The target was a transcriptional regulator from Ponticaulis, possibly a single domain of the protein.

Target sequence: MSDESKIIIEQMAALGQESRFRVFRHLMTAGPDGISAGALAEAMGIRPNTLSTHLGILSRCELIRARRDGRTLYYSANIEGVRDMLAGIVADCCNGHPEVCGVIDDVRVCS

Starting minibinder sequence: MRKFLKRAERLADAEDYAELRRVAEKAMAFLLARADGEEDYEEYEEYEPYFEEDEDEEAMMFIGGLLSLLRQGDYKEAAEFIRDELNA

A model of the two together, with the target as the first chain:
Amino acid sequence: MSDESKIIIEQMAALGQESRFRVFRHLMTAGPDGISAGALAEAMGIRPNTLSTHLGILSRCELIRARRDGRTLYYSANIEGVRDMLAGIVADCCNGHPEVCGVIDDVRVCS
Amino acid sequence: MRKFLKRAERLADAEDYAELRRVAEKAMAFLLARADGEEDYEEYEEYEPYFEEDEDEEAMMFIGGLLSLLRQGDYKEAAEFIRDELNA
């Protein structure tokens, strides 16, 4: 069984739920310093219980990271994990369709 | 969850972080299965005594953070995170 395909499938499944995808997108914009679970719940209007489930799922599949500062954890997107996921998704397609790999270059409007 | 934290502390004190991660991952799998109402969690049954159902959300938040620290290789931070929770 391909372990690389298994983790990518799990990552895509984790992002395939609307509320969880929005949490992940918010963490993508929070920057490398991250945001605490409390601040995140307040910013998005999500119950802390629901957020804990989403963060657990995202953490288990390595899409987010935690940084400890005292007794507080700050969560941020795991950019390396996201990059690996995207690379894995397109890896087989680029052999015959280099334009698929070019999509990544076209998405650099976030400046 | 106090019994789980004591086990986690012993593993951290022994610097057995591979086992600590494995135990934490199985505990999370149990909590997620119970939260989803899954019937087939027999292989995680040993973790049921560690967690009362009214604690599941707090436990998932803590274990998720612990796993993130362990996956990042932040073992000292993981040990302190466990000790802080035990003493809270």
């Amino acid at each position: 069984m391909s372990d690389e395909s298994k983790i990518i499938i799990e990552q895509m499944a984790a992002l395939g739920q609307e509320s969880r995808f929005r949490v992940f997108r918010h963490l993508m914009t929070a920057g490398p310093d991250g945001i605490s679970a409390g601040a995140l719940a307040e910013a998005m209007g999500i119950r802390p219980n629901t957020l804990s489930t989403h963060l657990g799922i995202l953490s288990r599949c390595e899409l987010i990271r935690a940084r400890r500062d005292g007794r507080t954890l700050y969560y941020s997107a795991n950019i390396e994990g996201v990059r690996d996921m995207l690379a894995g998704i397109v890896a087989d397609c680029c052999n015959g369709h280099p334009e698929v790999c070019g999509v990544i270059d076209d998405v650099r409007v976030c400046s | 969850m106090r019994k789980f934290l004591k086990r986690a502390e012993r593993l951290a004190d022994a610097e057995d972080y591979a086992e600590l991660r494995r135990v934490a991952e199985k505990a999370m799998a149990f909590l997620l299965a119970r939260a989803d109402g899954e019937e087939d969690y027999e292989e995680y049954e040993e973790y049921e005594p560690y967690f009362e159902e009214d604690e599941d959300e707090e436990a998932m938040m803590f274990i998720g953070g612990l796993l993130s620290l362990l996956r990042q290789g932040d073992y000292k931070e993981a040990a302190e995170f466990i000790r802080d929770e035990l003493n809270a």

All structures and binding outcomes described here were computed, and none was measured.

In round 1, the variant carrying A29->P and D56->E was predicted to be a stronger binder than the starting design. Neither position, in binder helices 2 and 4 respectively, touched the target steadily before or after, so the contacts did not explain the gain. Both mutations were kept, and this variant became the reference, the best design so far.

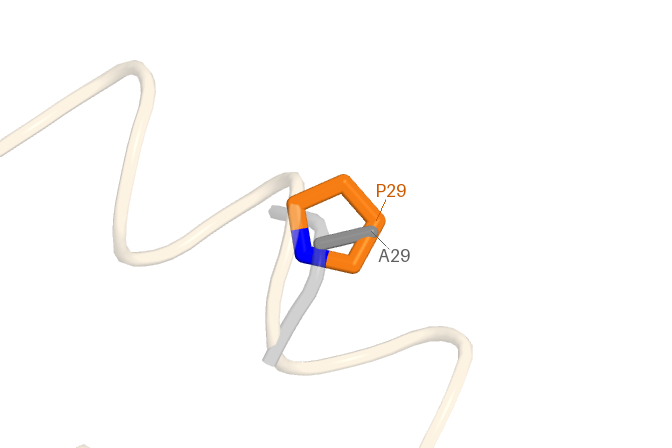
A29->P, with the old binder laid onto the new pose and no target residue near enough to draw; close-ups show old side chains in gray, new ones in orange and target residues in blue. These views use one predicted model apiece and draw its polar contacts as dashes; the text follows the consensus of the predictions, so the two can differ.

In round 2, the predicted outcome of L32->I, D36->Q, E77->D and E80->S was a loss of binding. The binder shifted, and in its helix 2, I32 settled against target I57 and R60 while Q36 grazed target I57. In helix 5, S80 hydrogen-bonded to target R68, but the shorter D77 lost the salt bridge that E77 had made with that arginine. The bridge from binder E85 to target R71 also disappeared. The new contacts may not have repaid these lost charge pairs, and the reference was retained.

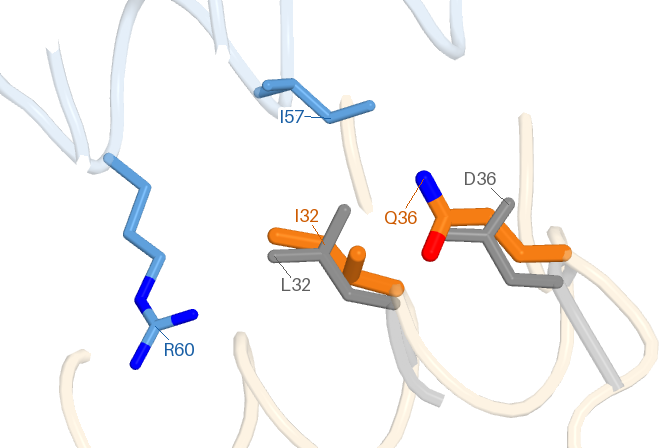
L32->I and D36->Q near target I57 and R60, with the old binder laid onto the new pose.

In round 3, D84->V rendered the binder far less potent in the prediction. D84, in binder helix 5, had formed a salt bridge with target R68, and without it the binder could not be placed reliably on the target. Valine has no charge to offer an arginine, and because this mutation stood alone, it suggested that the aspartate was an important anchor. It was discarded.

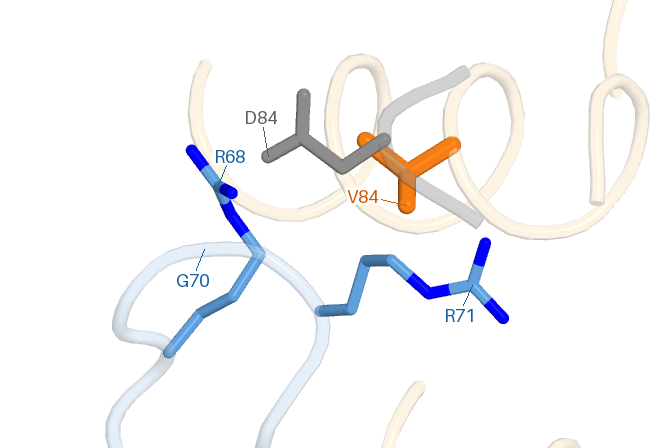
D84->V beside target R68, G70 and R71.

In round 4, the E57->Y variant was modelled as a weaker binder than the reference. E57, in binder helix 4, had rested against target P48, whereas the tyrosine lay against target N49 and S52. Binder helix 2 gained contacts with target I57 and R60, but binder M61 lost touch with target A37. The bulky ring may have altered how helix 4 was seated, and the glutamate stayed.

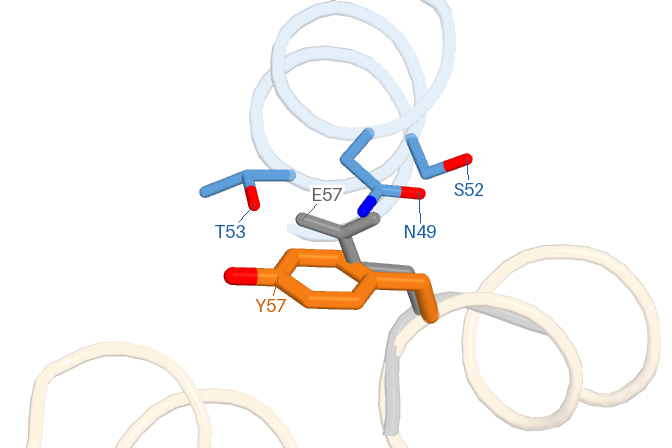
E57->Y with target N49, S52 and T53, the old binder laid onto the new pose.

In round 5, the computed outcome of L69->F with E80->D was a large loss. Binder L69, in helix 4, had made a hydrophobic contact with target L73, and binder E80 had lain along target R68. The variant gave no dependable model of the complex. A larger ring could have crowded the leucine pairing, or a shorter acid could have fallen short of the arginine, but the two effects could not be separated. Neither mutation was kept.

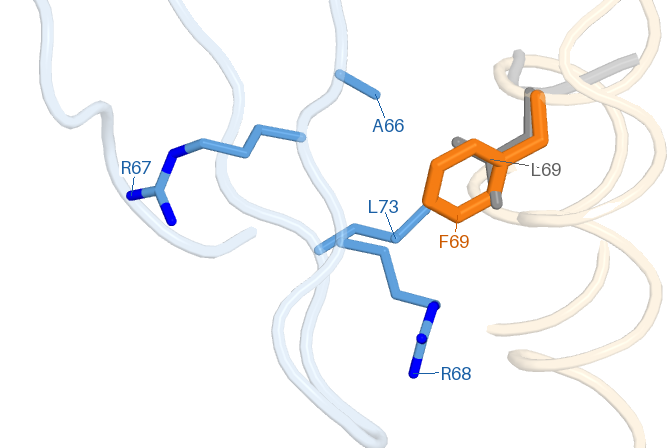
L69->F near target A66, R67, R68 and L73, with the variant laid onto the earlier design's pose.

In round 6, E57->K and M61->H made the binder much less potent by prediction. These helix 4 residues had touched target P48 and A37 respectively, and after mutation the binding geometry was uncertain. Lysine reversed a charge near target R47, while histidine put a polar ring in place of a flexible, nonpolar chain. Either might have been costly, and both were dropped.

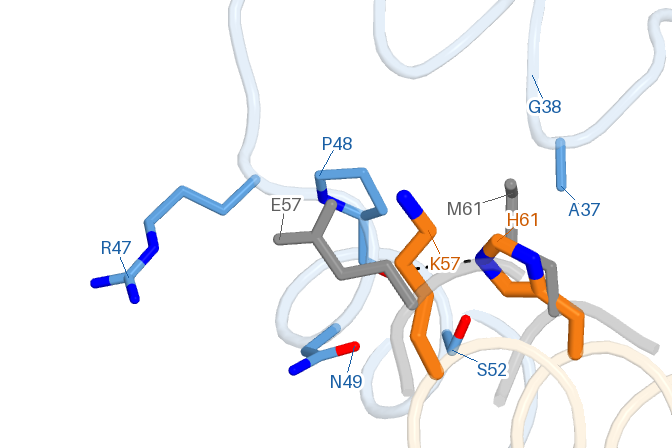
M61->H and E57->K among target A37, G38, R47, P48, N49 and S52.

In round 7, the variant with E77->G and E85->Y was expected to bind far more weakly than the reference. Binder E77 had formed a salt bridge with target R68, and binder E85 another with target R71. With both acids gone, no credible placement emerged. Helix 5 had probably lost much of its attraction to these arginines, and glycine may also have destabilized it. The reference stood.

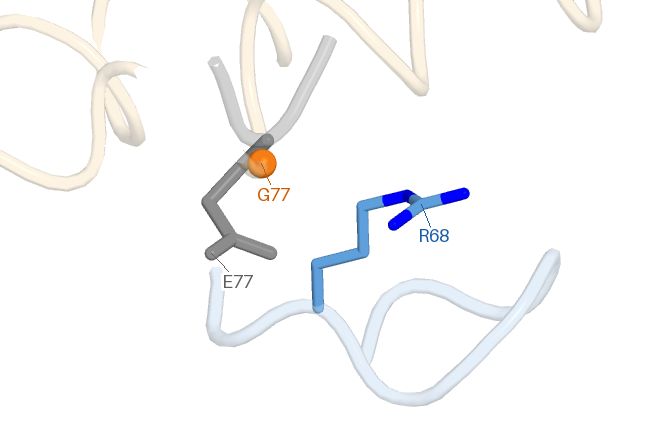
E77->G beside target R68.

In round 8, the modelled result of D36->Y and E57->L was a steep loss of binding. Binder D36 had no steady partner on the target, while binder E57 had leaned on target P48. The variant's position was too uncertain to yield new contacts. Both mutations exchanged an acid for a larger or greasier group, which may have suited the surface around target R47 and N49 poorly. They were rejected.

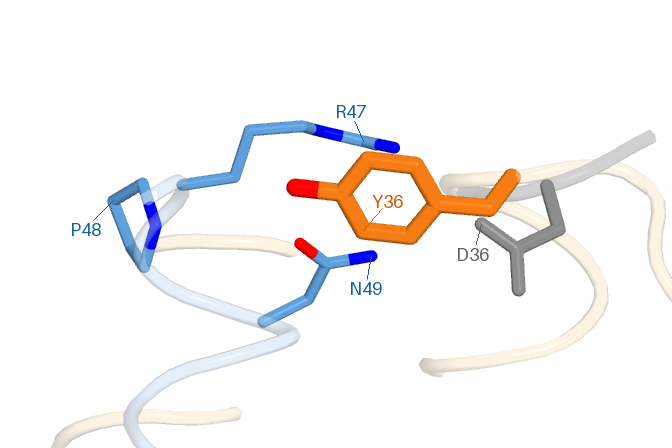
D36->Y near target R47, P48 and N49, with the variant laid onto the earlier design's pose.

In round 9, A27->G left the binder about as potent as before in the prediction. Neither residue at this helix 2 position made steady contact with the target, consistent with the small effect of removing a methyl group. The reference kept its alanine.

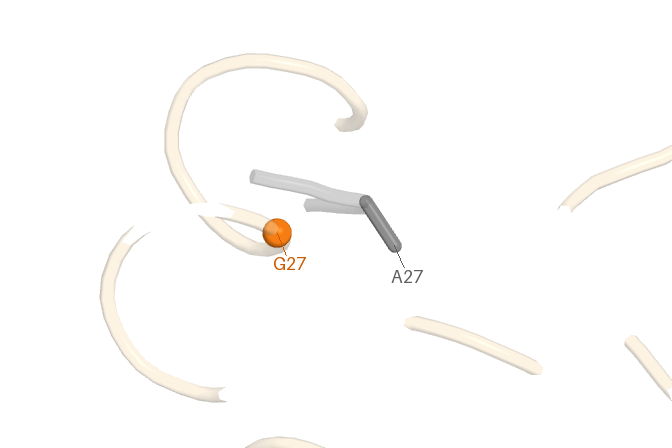
A27->G, with no target residue close enough to be drawn.

In round 10, the D74->E variant was computed to be a far weaker binder than the reference. D74, in the binder loop between helices 4 and 5, had only brushed target R65 and A66, yet adding one methylene left the complex poorly defined. Such light contacts did not account for so large an effect. Aspartate often stabilizes turns by hydrogen-bonding to nearby backbone, and glutamate may have done this less well. D74 was retained.

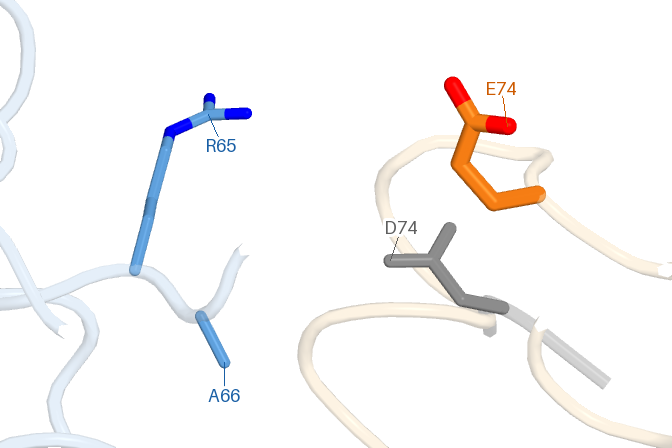
D74->E next to target R65 and A66.

In round 11, the predicted outcome of L32->Q, M60->Y, G65->F and Q72->F was a large loss. Binder L32 had grazed target T53. In binder helix 4, M60 had met target S52 through side-chain contact and a backbone hydrogen bond, G65 had sat lightly against target L73 and Y75, and Q72 had lain along target R65 while hydrogen-bonding to the backbone of target A66. The variant could not be docked with any certainty. The new rings may have overfilled this face, and phenylalanine could not replace the glutamine's hydrogen bond. All four mutations were set aside.

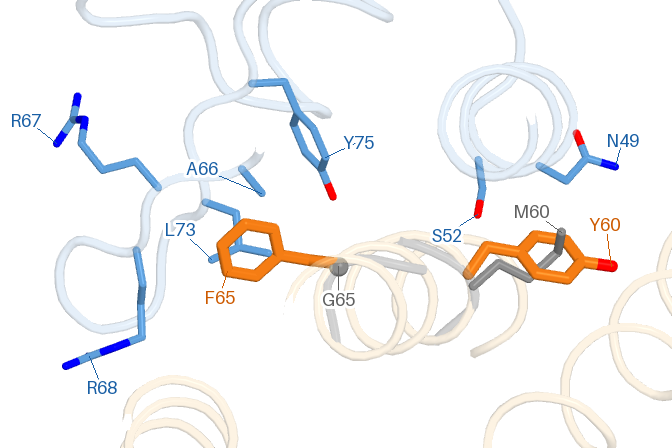
M60->Y and G65->F with target N49, S52, A66, R67, R68, L73 and Y75, the variant laid onto the earlier design's pose.

In round 12, E57->I, S68->H, D74->E and D84->E rendered the binder far less potent in the model. Binder E57 had touched target P48, binder S68 had skimmed target S59, A66 and Y75, and binder D84 had paired with target R68. No trustworthy arrangement replaced these contacts. Since the loop mutation D74->E had been very damaging alone, the round said little about the other three, and none was adopted.

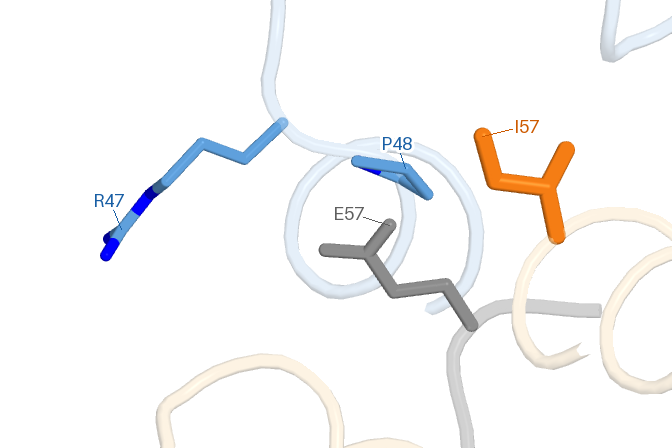
E57->I beside target R47 and P48.

In round 13, the variant bearing L32->R, F81->D, D84->T and E85->L was predicted to be a much weaker binder than the reference. Binder L32 had been marginal, but binder F81 had nestled among target R68, R71 and L73, with binder D84 and E85 bridging to the two arginines. The variant found no convincing binding position. Removing the ring and both bridges together probably dismantled the helix 5 contact, despite the new acid at 81. The reference was unchanged.

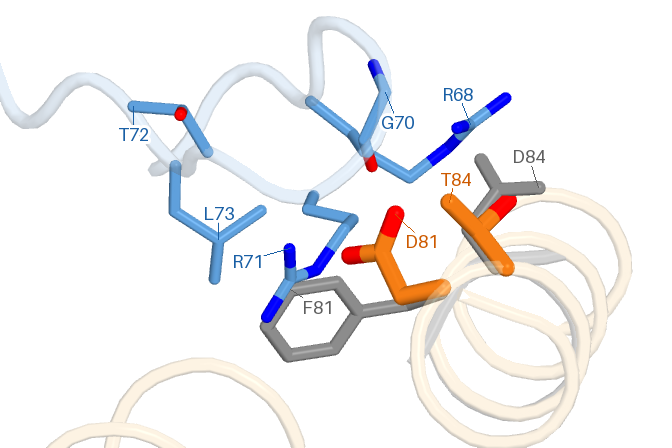
F81->D and D84->T with target R68, G70, R71, T72 and L73, the variant laid onto the earlier design's pose.

In round 14, the computed outcome of G64->T was a large improvement in binding. The glycine, midway along binder helix 4, had made only slight contact with target Y75. Threonine hydrogen-bonded to the backbone of target S52 and pressed against target L55. Its hydroxyl and methyl groups apparently suited a small space with both a polar and a nonpolar wall. This variant became the reference.

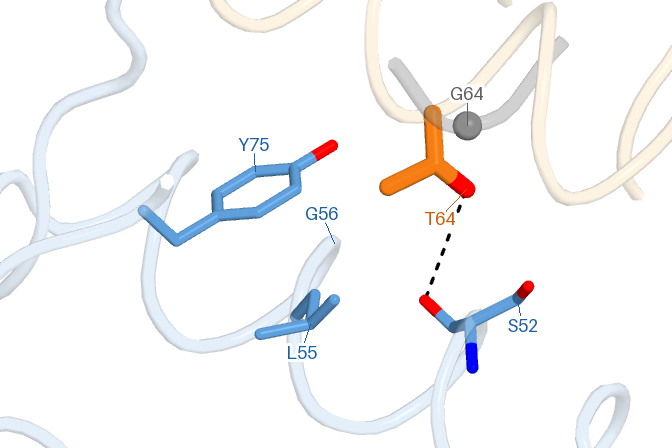
G64->T among target S52, L55, G56 and Y75.

In round 15, E9->L, P29->A, S68->I and K76->R made the binder more potent by prediction. Binder positions 9, 29 and 76 had no steady target contact in either form. In binder helix 4, S68 had hydrogen-bonded to target S59, whereas I68 fitted against target L55, S59 and Y75. Binder M61 also gained contact with target L51 and S52, while binder M60 left S52. Burying isoleucine against leucine and tyrosine was the likeliest source of the gain, although it was not tested alone. All four mutations entered the reference, restoring the original alanine at 29.

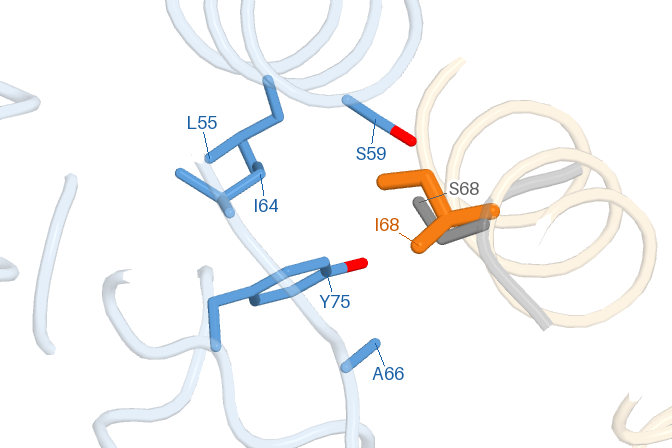
S68->I among target L55, S59, I64, A66 and Y75.

In round 16, the variant with Q72->R and F81->Y was modelled as a far weaker binder than the reference. Binder R72 kept the hydrogen bond to the backbone of target A66 but no longer lay along target R65, possibly because the positive charges repelled. Binder Y81 touched the same target residues as the phenylalanine, R68, R71 and L73, though its hydroxyl may have been hard to accommodate. Contacts along helix 4 also rearranged, with binder M61 leaving target P48 and binder T64 leaving target S52. Neither mutation could be blamed alone, and both were discarded.

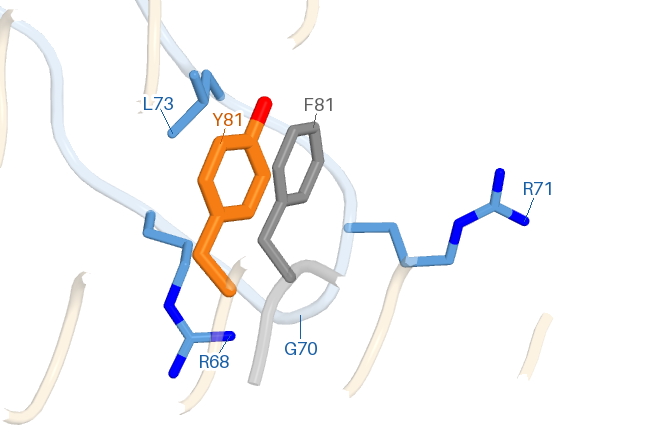
F81->Y with target R68, G70, R71 and L73.

The best design was therefore that of round 15, which differed from the start by E9->L, D56->E, G64->T, S68->I and K76->R. It was predicted to bind far better than the starting design, with a confidently modelled interface.

Final sequence: MRKFLKRALRLADAEDYAELRRVAEKAMAFLLARADGEEDYEEYEEYEPYFEEDEEEEAMMFITGLLILLRQGDYREAAEFIRDELNA

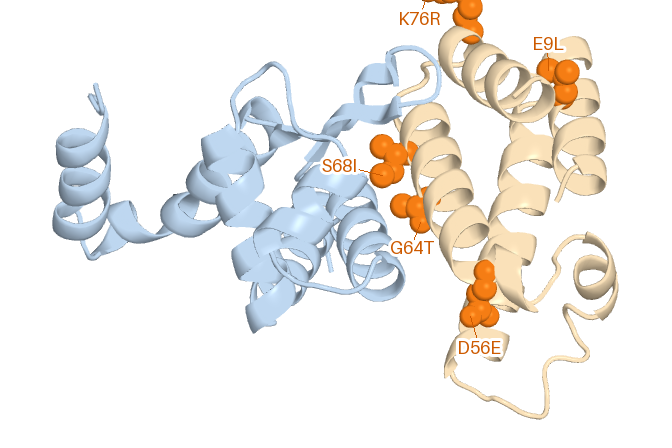
The final complex, with the target in pale blue, the binder in pale orange and side chains that differ from the start as orange spheres.

For this target, the predictions favored a binder whose helix 4 fitted closely against a partly nonpolar surface. That meant a small side chain with polar and nonpolar character at binder 64, threonine against target S52 and L55, and probably a branched hydrophobic one at 68, isoleucine against target L55, S59 and Y75. Binder M61 covered target A37, P48, L51 and S52, and binder L69 met target L73. Polar residues flanked them, with binder E57 at target P48 and N49, binder R71 hydrogen-bonded to target S59, and binder Q72 to the backbone of target A66.

In helix 5, the predictions favored acids around an aromatic ring: binder E77 and D84 paired with target R68, binder E85 paired with target R71, and binder F81 lay among both arginines and target L73. They disfavored removing those acids, most clearly D84, lengthening the loop residue D74 to glutamate, and placing tyrosine at 57. On the weaker evidence of combined mutations, they also argued against new aromatic rings along helix 4 and added positive charge near the target's arginines.